# Fitting an antibody to a helical face of an Aequorivita peptidylprolyl isomerase

The surface this antibody Fv covered was mostly helical: a stretch rich in acidic and polar side chains, dotted with hydrophobic ones, running into a short loop. It belongs to a peptidylprolyl isomerase from Aequorivita, and the sequence may represent just one domain. All structures and outcomes here were computed, and none was tested at the bench.

Target: MKKIASILILLLSISAFSQDPVFQKSNPKAEERAIEITNSYDLQLSLTEKQELLFQQKVAEFLIRRYKIESEFSGKEKLDLLYNLQREETAEMNDILTRPQMDVYKQVKPTIQPLETVEKE

Starting Fv: VH: EVQLVESGGGLVQPGGSLRLSCAASGYTISTSIMNWVRQAPGKGLEWVGMINVLTGILRYNQKFKDRFTISVDKSKNTLYLQMNSLRAEDTAVYYCARLSEDFLIGHLDYWGQGTLVTVSS VL: DIQMTQSPSSLSASVGDRVTITCRASKTISSLLAWYQQKPGKAPKLLIYSASKLQSGVPSRFSGSGSGTDFTLTISSLQPEDFATYYCQQLLSGKLTFGQGTKVEIK

Binder residues are marked HC (heavy chain) or LC (light chain), and unmarked residues are the target's. Numbering is sequential along each chain.

## The loops around L43 and N39

The first variant combined HC N52G, HC L54I and LC L32Y. HC N52 had hydrogen-bonded to Q44 and the L43 backbone, HC L54 had grazed Q107, and LC L32 had rested against E36 and N39. Together they yielded a far looser predicted binder. No reliable binding arrangement emerged, so contacts could not explain the loss.

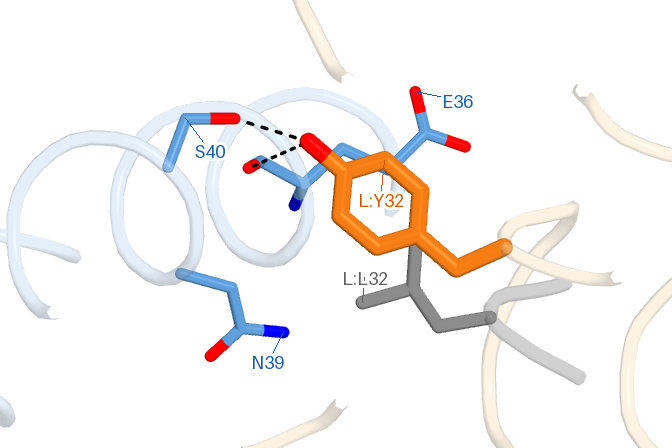
LC L32Y near E36, N39 and S40, with the old side chain gray, the new one orange and target residues blue. Here and below, any dashes link polar atoms that lie close in one sampled model; the text counts only contacts that most of the models share.

Next came HC R59Q, LC S30K and LC L92T. HC R59 had formed a salt bridge with D42 and a hydrogen bond with S46, LC S30 had hydrogen-bonded to E36, and LC L92 had covered I35 and N39. The computed verdict was strongly detrimental. Again, the placement was too uncertain to interpret.

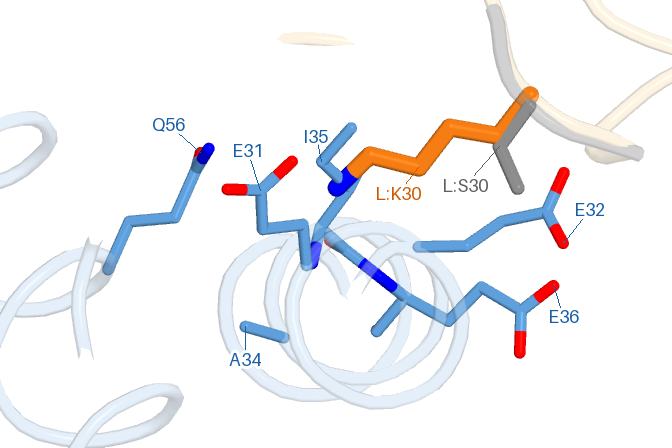
LC S30K, laid onto the earlier design's pose, near E32, I35 and E36.

HC I57Q, HC F103L and LC L91F replaced residues that had, respectively, leaned on L45 and S46, brushed S40, and held the N39 and L43 region. This variant likely ranked below the running best. HC Q57 traded packing for a hydrogen bond to S46, HC L103 found no lasting contact, and LC F91 added packing on N39. Losing hydrophobic cover over L45 may have mattered.

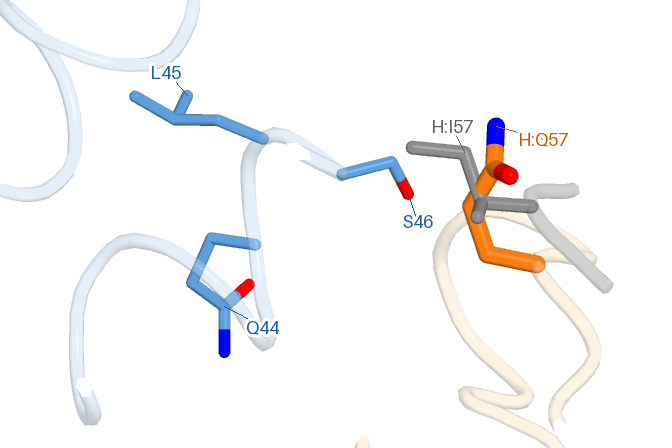
HC I57Q beside Q44, L45 and S46.

## CDR-L1 and the helix at I35

LC S30K then appeared alone, replacing the serine bonded to E36. The predicted consequence was weakened binding. The lysine lay against I35 without forming a salt bridge, and the LC G94 backbone lost its bond to D42. A long side chain here may have nudged the binder out of position.

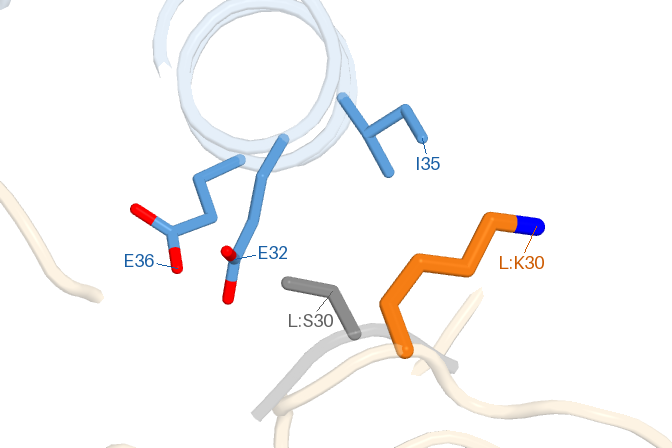
LC S30K beside E32, I35 and E36.

LC S30A removed the same hydroxyl from E36. It made for a better predicted binder and became the running best. Alanine nestled against E32, I35 and E36, while LC S31 gained a backbone hydrogen bond to E36. A small nonpolar group apparently let the loop sit closer.

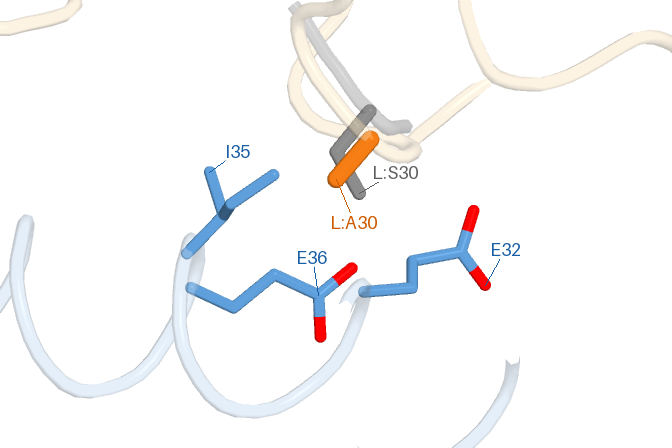
LC S30A beside E32, I35 and E36.

## CDR-L3 and the HC loops

HC R59I, LC S31G and LC L92M altered the partner of D42 and S46, the residue bonded to E36, and a leucine resting on N39. In the prediction, they seemed to hurt binding. LC G31 kept the backbone bond and LC M92 shifted to I35, but HC I59 lost steady contact, making the missing salt bridge a plausible cause.

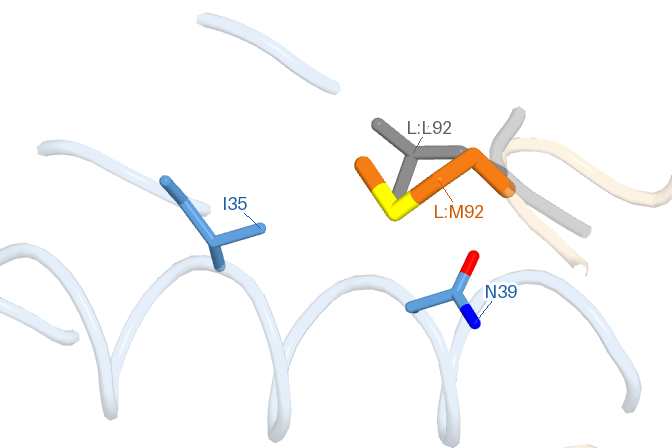
LC L92M near I35 and N39.

HC F103L by itself replaced a ring that now lay on T111, its backbone bonded to S40. It yielded a predicted binder about equivalent to the running best and was not kept. Leucine preserved both contacts and reached I112, suggesting that aromaticity was dispensable.

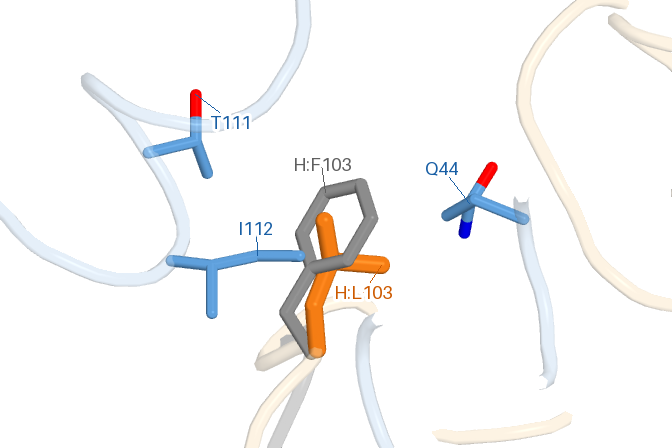
HC F103L near Q44, T111 and I112.

HC R59K, LC L92F and LC S93N changed the D42 partner, the leucine on N39, and a serine bonded to E52 and, through its backbone, to N39. The computed verdict was detrimental. LC N93 kept those bonds and LC F92 covered I35 and N39, but HC K59 held only S46. Positive charge alone apparently could not reproduce arginine's reach and geometry at D42.

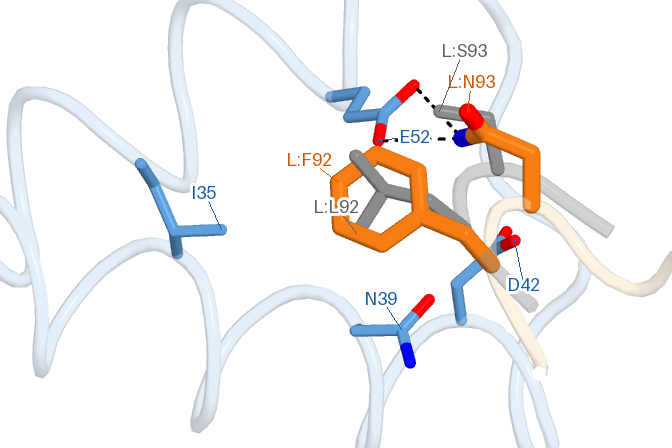
LC S93N and LC L92F near I35, N39, D42 and E52.

HC R59S, HC F103N and LC S93T replaced the side chains engaging D42, T111 and E52. This variant likely ranked below the running best. HC S59 had no steady partner, HC N103 only skimmed the surface, and LC T93 lost E52. Any of these losses could have contributed.

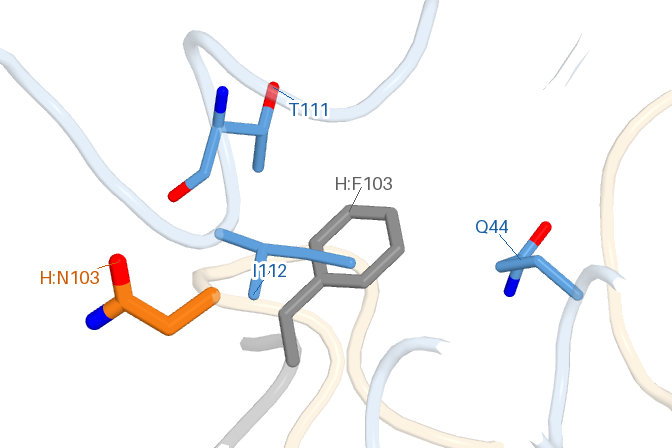
HC F103N near Q44, T111 and I112.

LC L32Y, LC L92R and LC S93K replaced two leucines touching N39 and the serine bonded to E52. The predicted consequence was greatly weakened binding. Yet LC Y32 kept its packing, and both new basic residues formed salt bridges with E52. The contacts did not explain the drop, though crowding was possible.

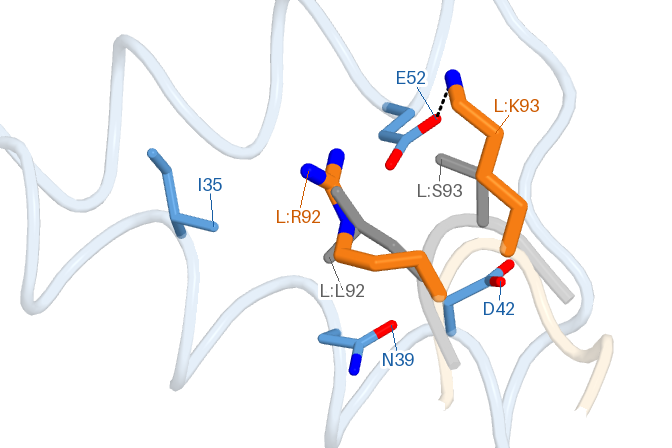
LC S93K and LC L92R near I35, N39, D42 and E52.

## The acidic patch and CDR-H3

HC L54G and HC G106T changed residues without steady contacts, while LC S31R changed one whose backbone bonded to E36. The trio made for a better predicted binder and became the running best. LC R31 kept that bond and added salt bridges to E32 and E36, despite lying near R33. HC G54 stayed uninvolved and HC T106 grazed N39. Charge complementarity was the likeliest explanation, though the arginine was never tried alone.

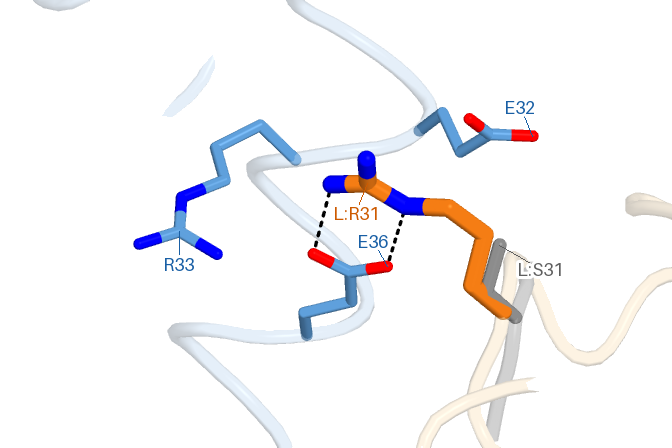
LC S31R near E32, R33 and E36.

HC F103L, HC L104T and LC L92K replaced residues lying on T111 and I112, on I37, and on I35 and N39, respectively. They seemed to help predicted binding, and all were carried forward. HC L103 covered V108, T111 and I112 and bonded to S40 through its backbone. HC T104 made only glancing contacts, and LC K92 lay along I35. Since HC F103L had been neutral earlier, the gain probably depended on its companions or the changed background.

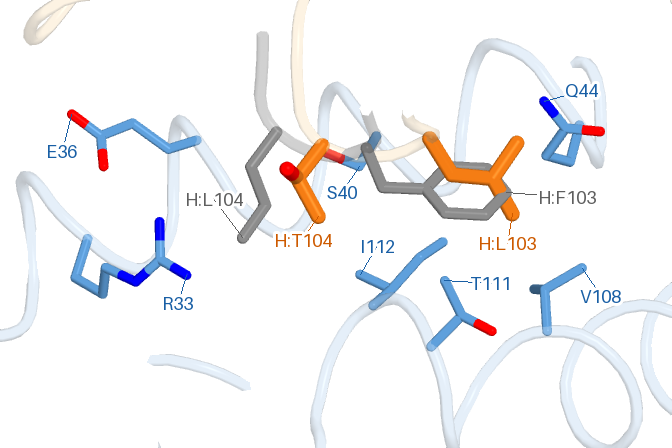
HC F103L and HC L104T near S40, V108, T111 and I112.

HC L103P, LC A30S and LC K95R changed the leucine on that hydrophobic patch, the alanine against E32, I35 and E36, and a lysine with no steady partner. They yielded a far looser predicted binder. HC P103 lost V108, and LC R95 found no partner. LC S30 bonded to E36, but LC R31 lost its backbone bond there, suggesting that serine again held the loop less snugly.

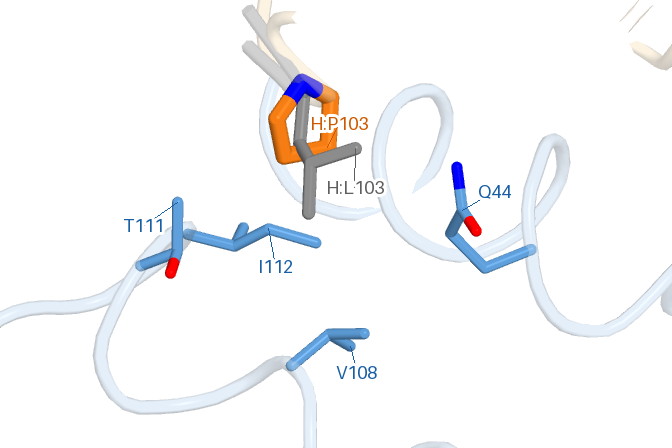
HC L103P near V108, T111 and I112.

HC L99P, HC L103G and LC S93Y replaced a leucine grazing L43, the leucine on the patch, and the serine bonded to E52. The computed verdict was strongly detrimental. HC P99 lost contact and HC G103 left the patch uncovered. LC Y93 spread over I35, T38, N39 and E52 and bonded to Q56, but LC L91 lost N39 and L43. The new contacts apparently could not replace the old.

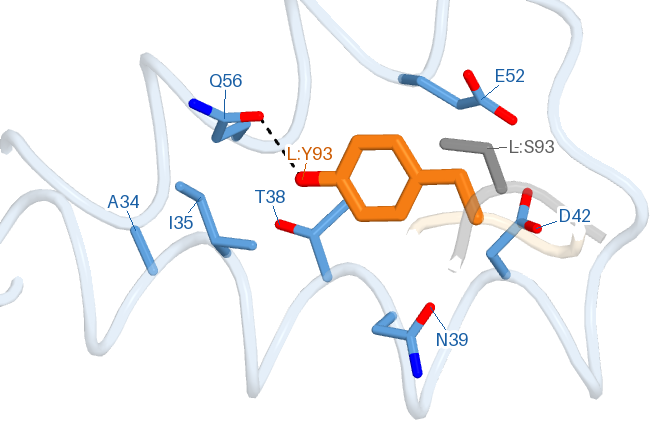
LC S93Y near I35, T38, N39, E52 and Q56.

## CDR-L1 along E32 and E36

HC T106A, LC A30P and LC L32W changed a threonine brushing N39 and L43, the alanine on the helix, and the leucine against E36 and N39. This variant likely ranked far below the running best. HC A106 lost contact, LC P30 lost E32, and LC W32 extended to S40 and L43. The ring's bulk or proline's rigidity may have displaced the loop.

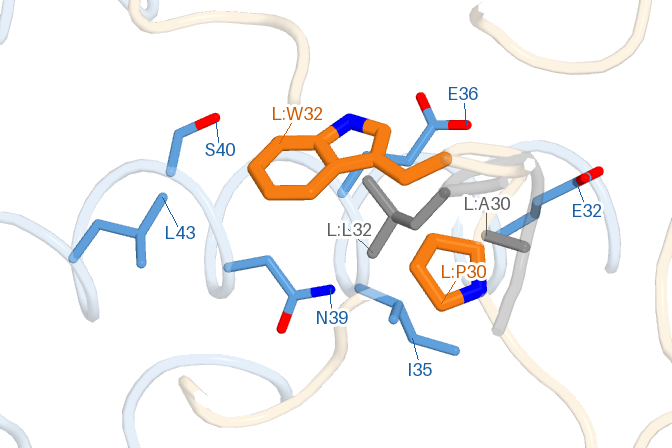
LC L32W and LC A30P along E32, I35, E36, N39, S40 and L43.

HC T104I, LC A30S and LC R31K replaced a threonine skimming S40, T111 and I112, the same alanine, and the arginine paired with E36. The predicted consequence was weakened binding. HC I104 met R33 and E36, and LC S30 bonded to E32 and E36. However, LC K31 formed no salt bridge and HC L103 slipped off V108 and I112, which probably outweighed the gains.

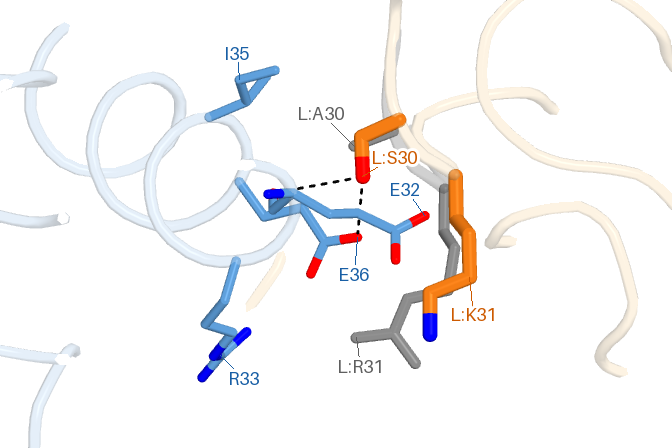
LC A30S and LC R31K near E32, R33, I35 and E36.

## What this target wants

The best design carried HC L54G, HC F103L, HC L104T, HC G106T, LC S30A, LC S31R and LC L92K. It was predicted to bind far better than the start, with a confidently modelled interface.

Final Fv: VH: EVQLVESGGGLVQPGGSLRLSCAASGYTISTSIMNWVRQAPGKGLEWVGMINVGTGILRYNQKFKDRFTISVDKSKNTLYLQMNSLRAEDTAVYYCARLSEDLTITHLDYWGQGTLVTVSS VL: DIQMTQSPSSLSASVGDRVTITCRASKTIARLLAWYQQKPGKAPKLLIYSASKLQSGVPSRFSGSGSGTDFTLTISSLQPEDFATYYCQQLKSGKLTFGQGTKVEIK

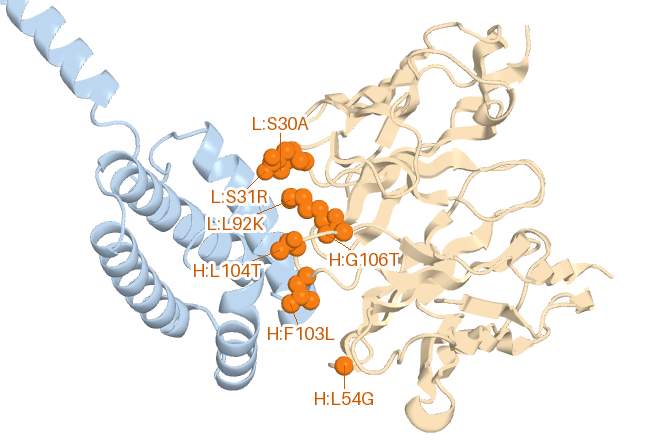
The final complex, with the target pale blue, the binder pale orange and changed side chains as orange spheres.

The predictions favored a small nonpolar residue at LC 30 against I35, the only improvement isolated by a single substitution. They also favored arginine at LC 31 for E36 and at HC 59 for D42, where lysine failed to keep either salt bridge. HC 103 suited a hydrophobic side chain over V108, T111 and I112.

The rest of the modelled interface relied on HC I33, HC N52 and LC L91 around L43, HC I57 on S46, and LC L32 on E36 and N39. CDR-L3 added backbone bonds to N39 and D42, with the small hydroxyl of LC S93 meeting E52.

The predictions argued against lysine at LC 30 and, less directly because the substitutions came in groups, against aromatics at LC 32, larger residues at LC 93, and prolines in the contacting loops. Extra contacts were no guarantee of better predicted binding, especially when established ones were lost.